A minibinder against a bacterial glyoxalase

The starting design is a helical minibinder of 79 residues that lies across strands and neighbouring loops of a bacterial glyoxalase.

Target: MSKPSARPGTIGWVDLTGPNAGTLKDFYAAVVGWQAEAVPVDDHQDYAVGPPGADPVAGICHDLPPNQGLPAQWLIYIHVLDLDAAVRACLDHGGEVLRPAQSEQAPRFAVIRDPVGAVCALYQADPLQTQQAGDTT

Starting design: NDESDLSPEELEEIRKEVLKLAKEAKENPSVANQFKLLKKLKKYLKEQGASPKDREKFYSLFFSHLDPKLAIFFVRKIQ

Every structure and binding outcome here comes from prediction, and none from measurement.

The binder's fourth helix supplies much of the interface. Its Ile72 and Phe73 rest around target Trp13, while its Arg76 and Lys77 form salt bridges with target Asp15 and Asp46. The second helix meets target Glu37 and Val39, and the third meets target Ala106 and Pro107. Each variant replaces binder residues in the best design so far, and only improvements carry forward.

The Tyr59→Met/Val75→Ser variant is predicted to perform on par with the starting design. Contacts with target Ala106 and Phe109 are lost, perhaps offset by a hydrogen bond from the serine to the backbone of target Pro107.

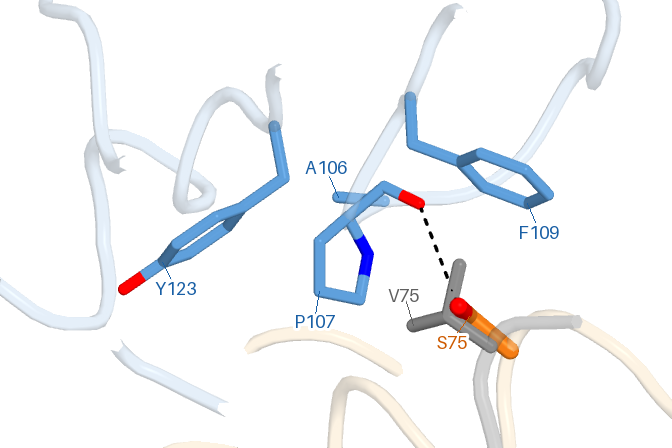
Val75→Ser near target Pro107 and Phe109, with the old side chain gray, the new one orange and target residues blue. Here and below, any dashes link polar atoms that lie close in one sampled model; the text counts only contacts that most of the models share.

Arg76→Tyr/Lys77→Ala is likely a setback. The tyrosine still lies against target Cys61 and Phe109, but neither new side chain is charged, and the salt bridges to target Asp15 and Asp46 disappear together.

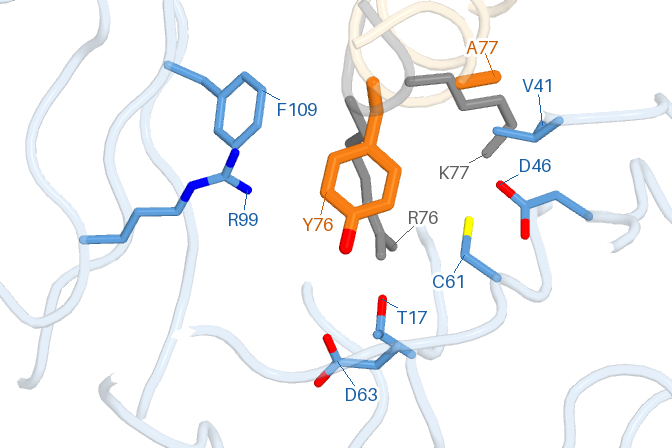
Arg76→Tyr/Lys77→Ala near target Asp46, Cys61 and Phe109.

Predicted affinity after Lys53→Phe/Lys57→Arg/Phe73→His/Gln79→Met is greatly reduced. No reliable binding arrangement emerges. Polar histidine may suit the surface around target Trp13, Val39 and Ala48 poorly, though its effect is not isolated.

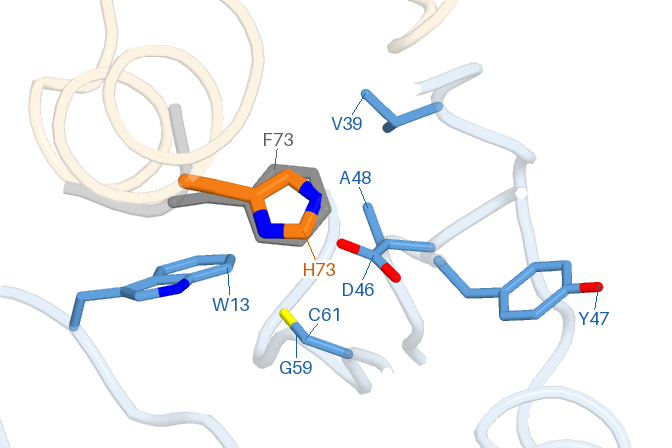
Phe73→His near target Trp13, Val39 and Ala48.

Once Lys23→Glu/Tyr59→Met is in the sequence, affinity is expected to be higher. The binder shifts and loses the tyrosine's contact with target Ala106. Neither new residue steadily touches the target, so the contacts leave the gain unexplained. Both replacements carry forward.

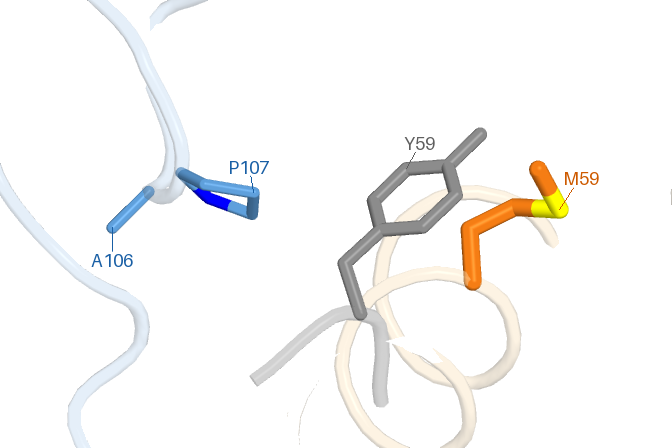
Tyr59→Met near target Ala106 and Pro107.

In the Ser30→Ala/Val31→Ala/Arg76→Gln/Lys77→Glu variant, the binder's modelled hold is far weaker. The salt bridges to target Asp15 and Asp46 vanish, and the glutamate puts a negative charge beside the latter. Binder Ala31 keeps its backbone hydrogen bond but lacks the valine's packing against target Val39 and Ala48.

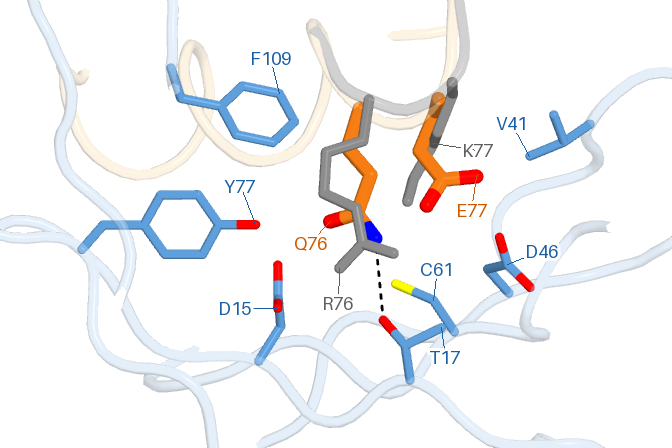
Arg76→Gln/Lys77→Glu near target Asp15, Thr17 and Asp46.

The Val31→Asn/Phe35→Ile/Ser64→Asn/Ile72→Val variant is computed to perform far worse than the best design so far. The binder shifts, and the backbone hydrogen bonds of its residues 31 and 32 move from target Glu37 to Asp55. Its smaller Ile35 only grazes the surface, and its Val72 no longer reaches target Gly12 and Trp13. New polar contacts apparently cannot repay the lost packing.

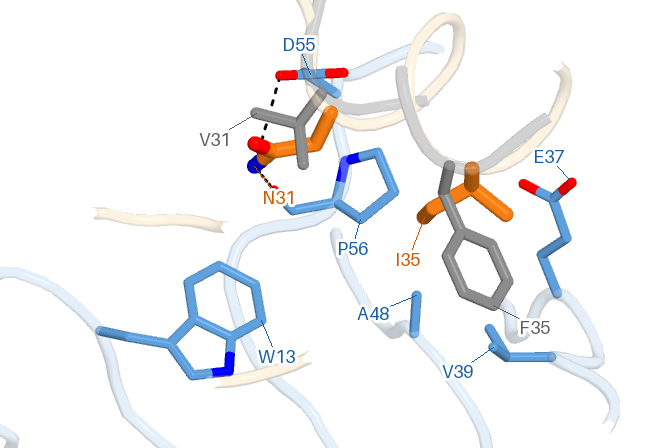
Val31→Asn/Phe35→Ile near target Glu37, Val39 and Asp55, with the old binder laid onto the new pose.

Lys39→Ile/Glu56→Pro/Ser64→Pro/Lys77→Glu is likely a step back. The isoleucine gains packing on target Val39 and Pro40, but the binder shifts and loses its salt bridge to target Asp46. The prolines may also strain the third helix.

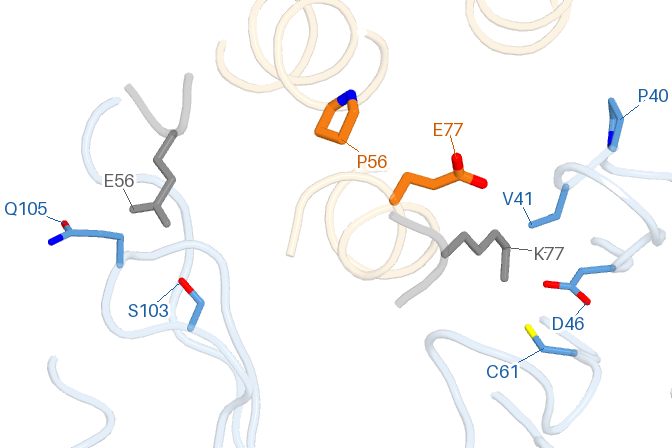
Lys77→Glu/Glu56→Pro near target Val41, Asp46 and Gln105.

Computed affinity after Ser30→Asp/Lys39→Ala/Glu56→Ile/Lys57→Phe is reduced. The isoleucine and phenylalanine find contacts on target Glu104 and Leu128, but the aspartate lies close to target Glu37, where repulsion may outweigh them.

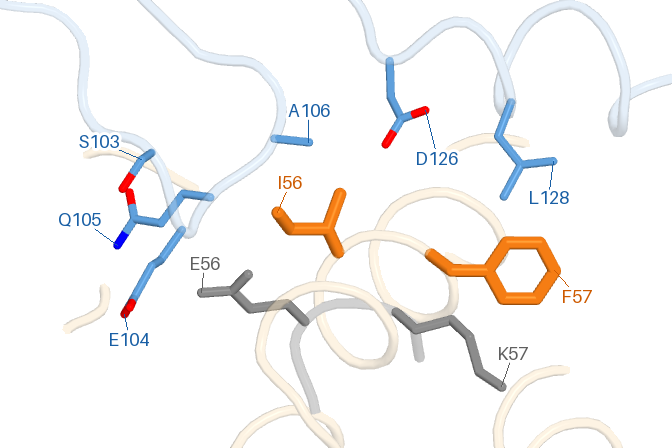
Glu56→Ile/Lys57→Phe near target Glu104 and Leu128.

With Ala32→Asp/Glu56→Asp/Phe73→Met/Lys77→Arg in place, affinity is expected to be much lower. The arginine preserves the salt bridge to target Asp46. Likelier causes are that the methionine misses target Trp13, which the aromatic ring reached, and that binder residue 32 loses its backbone hydrogen bond to target Glu37.

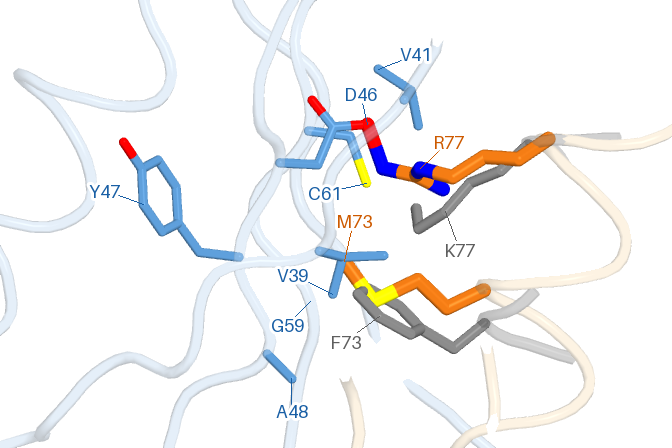
Phe73→Met/Lys77→Arg near target Val39, Asp46 and Tyr47.

In the Lys53→Gly/Leu61→Ile/Ser64→Gly/Pro68→Ile variant, the predicted hold is about the same. Binder Ile68 meets target Tyr123 and the backbone of binder Gly64 bonds to target Gln129, while contacts with target Lys3 and Leu128 go. The exchange appears even and is not kept.

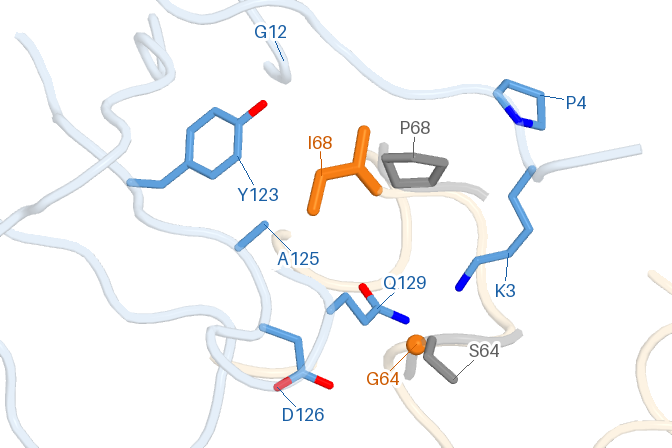
Pro68→Ile/Ser64→Gly near target Lys3, Tyr123 and Gln129.

The Ser30→Arg/Leu66→Pro variant is predicted to fare far worse than the best design so far. The binder cannot be placed with confidence. Both original residues sit in loops and only brush the target, so their contacts do not explain the loss.

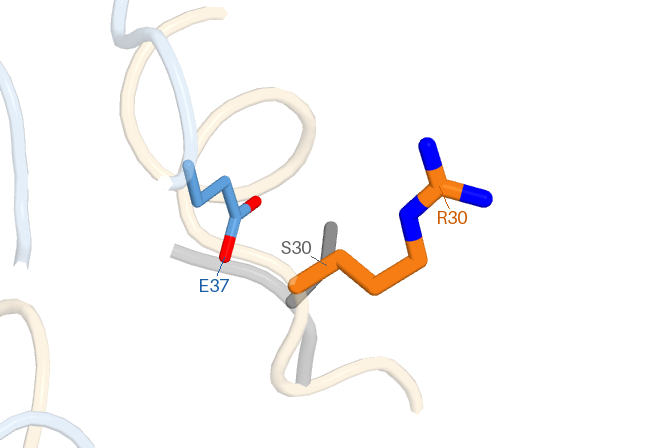
Ser30→Arg near target Glu37, with the variant laid onto the earlier design's pose.

Lys39→Ile/Lys69→Leu/Ile72→Val/Phe73→Ala is likely a large setback. No dependable complex is modelled. Binder Lys69, Ile72 and Phe73 all touch target Trp13 beforehand, and shortening them together plausibly hollows out the hydrophobic centre of the interface.

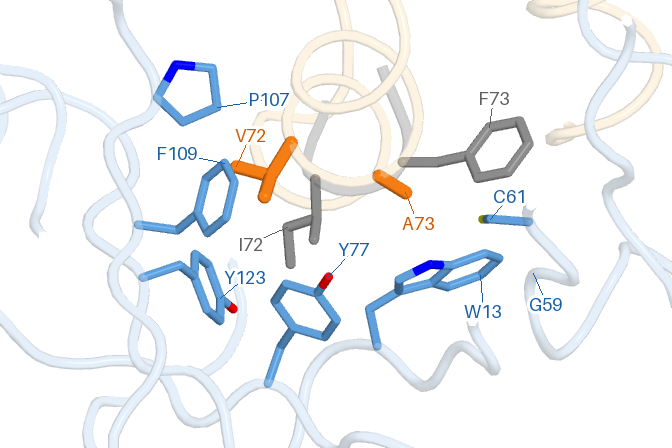
Ile72→Val/Phe73→Ala near target Trp13, Tyr77 and Tyr123.

Predicted affinity after Ala32→Val/Phe73→Tyr/Arg76→His/Lys77→Gln is sharply reduced. The binder's placement becomes uncertain. The charged partners of target Asp15 and Asp46 are removed, and the tyrosine's hydroxyl may fit poorly where the phenylalanine nestled.

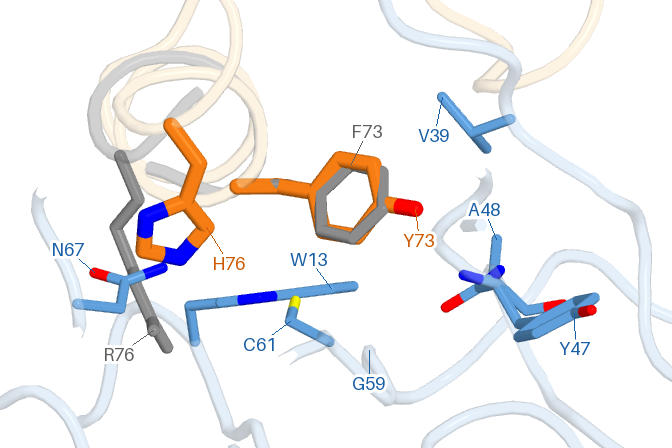
Phe73→Tyr/Arg76→His near target Trp13, Cys61 and Asn67.

Once Ser30→Val/Ala32→Asp/Ile72→Met/Phe73→Met is introduced, affinity is expected to be far lower. There is no trustworthy structure to inspect. Flexible methionines may substitute poorly for the branched and aromatic shapes on target Trp13, and the aspartate may repel target Glu37.

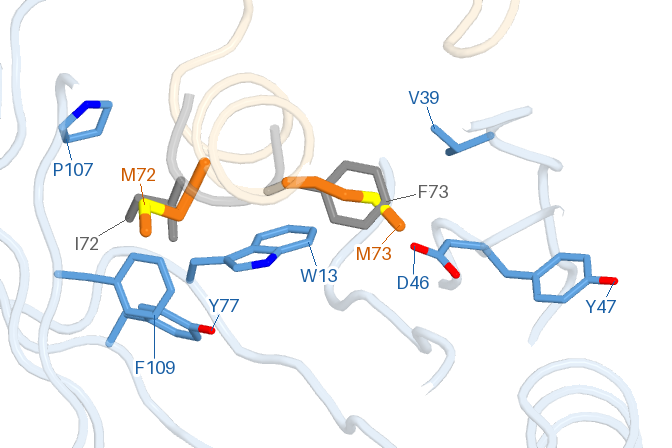
Phe73→Met/Ile72→Met near target Trp13, Tyr47 and Tyr77.

In the Leu45→Ala/Glu47→Ser/Pro52→Lys/Ser60→Thr variant, the modelled hold is stronger. Binder residue 60 trades a hydrogen bond to target Asp126 for one to the backbone of target Ala106 and, now a methyl group larger, rests against target Pro107. Binder Ser30 also gains a hydrogen bond to target Glu37. The other replacements make no lasting target contact but could help indirectly, and all four carry forward.

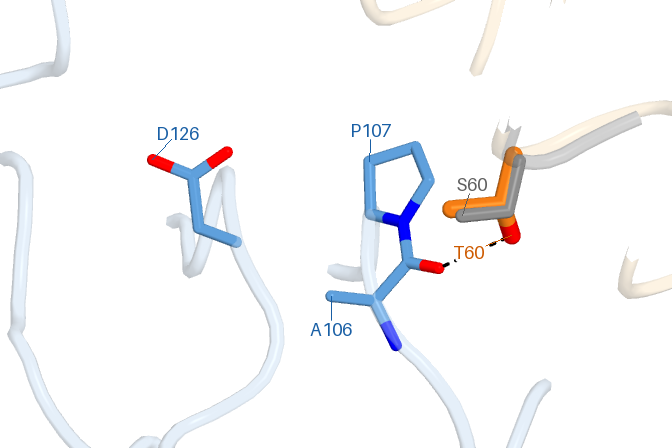
Ser60→Thr near target Ala106, Pro107 and Asp126.

The Glu56→Asp/Lys69→Trp/Ala71→Gly/Lys77→His variant is computed to perform far worse than the best design so far. The tryptophan adds contact with target Pro56, but the histidine offers target Asp46 only a hydrogen bond in place of a salt bridge. Packing on target Tyr47 and Pro107 diminishes, and the glycine may loosen the fourth helix.

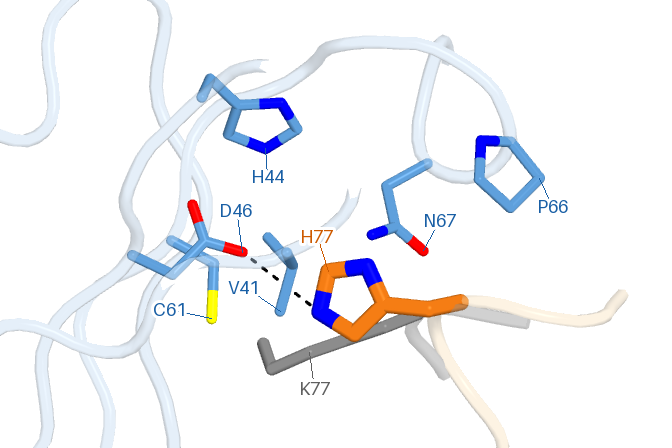
Lys77→His near target Val41 and Asp46.

Leu70→Ile/Phe74→Leu/Val75→Ser/Arg76→Pro is likely an improvement. The proline keeps contact with target Phe109 but gives up the arginine's hydrogen bonds and its salt bridge to target Asp15. Meanwhile the serine hydrogen-bonds to target Gln105 and the Pro107 backbone, the isoleucine settles on target Pro56, and the third helix gains packing on target Glu104 and Gln105. A closer fit to the target loop around Gln105 may outweigh the lost charge pair, though no replacement can be credited alone. All four carry forward.

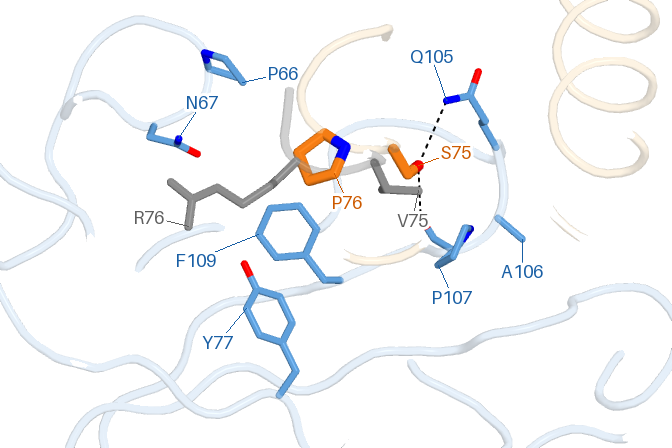
Arg76→Pro/Val75→Ser near target Gln105, Pro107 and Phe109.

Predicted affinity after Ala32→Met/Lys53→Arg/Glu56→Met/Ile70→Tyr is reduced. Binder Met32 reaches target Pro40, but binder Met56 lacks the glutamate's hydrogen bond to target Ser103. The binder also shifts, perhaps to accommodate the added bulk, and its Val31 and Phe35 lose contact with target Val39 and Val41, respectively.

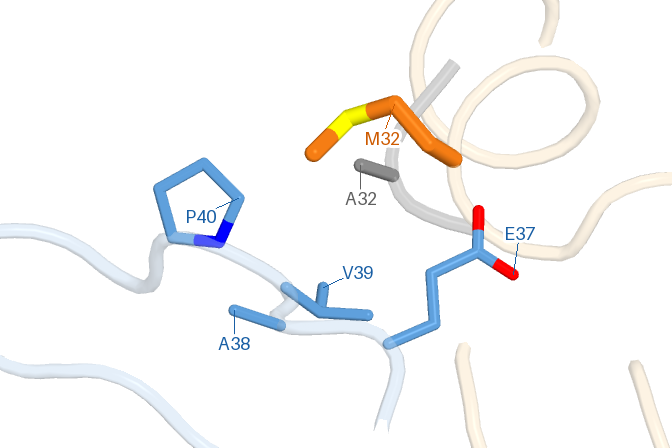
Ala32→Met near target Glu37, Val39 and Pro40.

The best design overall carries Lys23→Glu/Leu45→Ala/Glu47→Ser/Pro52→Lys/Tyr59→Met/Ser60→Thr/Leu70→Ile/Phe74→Leu/Val75→Ser/Arg76→Pro. It is predicted to bind far better than the starting design, through a confidently modelled interface.

Final design: NDESDLSPEELEEIRKEVLKLAEEAKENPSVANQFKLLKKLKKYAKSQGASKKDREKFMTLFFSHLDPKIAIFLSPKIQ

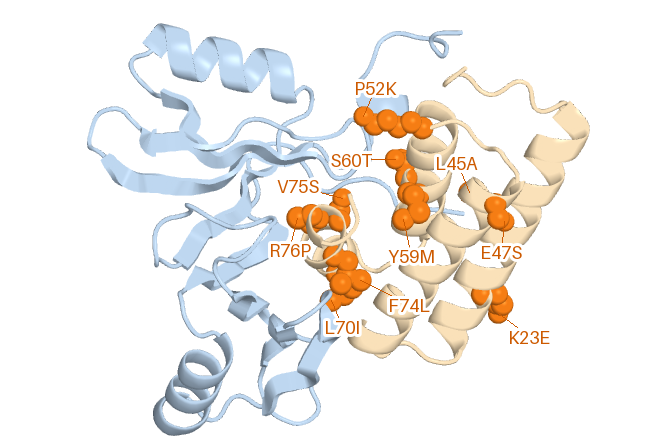
The final complex, with the target pale blue, the binder pale orange and side chains that differ from the start as orange spheres.

The predictions favor a binder that covers target Trp13 and its neighbours with a branched Ile72 and an aromatic Phe73, and that offers target Asp46 a positive charge from position 77. Every variant altering these positions fares worse, although always alongside other replacements. The salt bridge to target Asp15, by contrast, can be given up when other contacts grow.

Around this centre, the predictions favor hydrophobic Val31 and Phe35 on the binder against target Val39, with backbone hydrogen bonds from binder residues 31 and 32 to target Glu37. Along the target loop from Ser103 to Pro107, they favor hydrogen-bonding partners: the binder's Glu56 and its small hydroxyl-bearing Thr60 and Ser75, the last as part of a combination. They disfavor acidic residues near target Glu37 or Asp46, smaller, more polar or more flexible side chains at binder positions 72 and 73, and peripheral contacts gained at the cost of packing on the target's strands.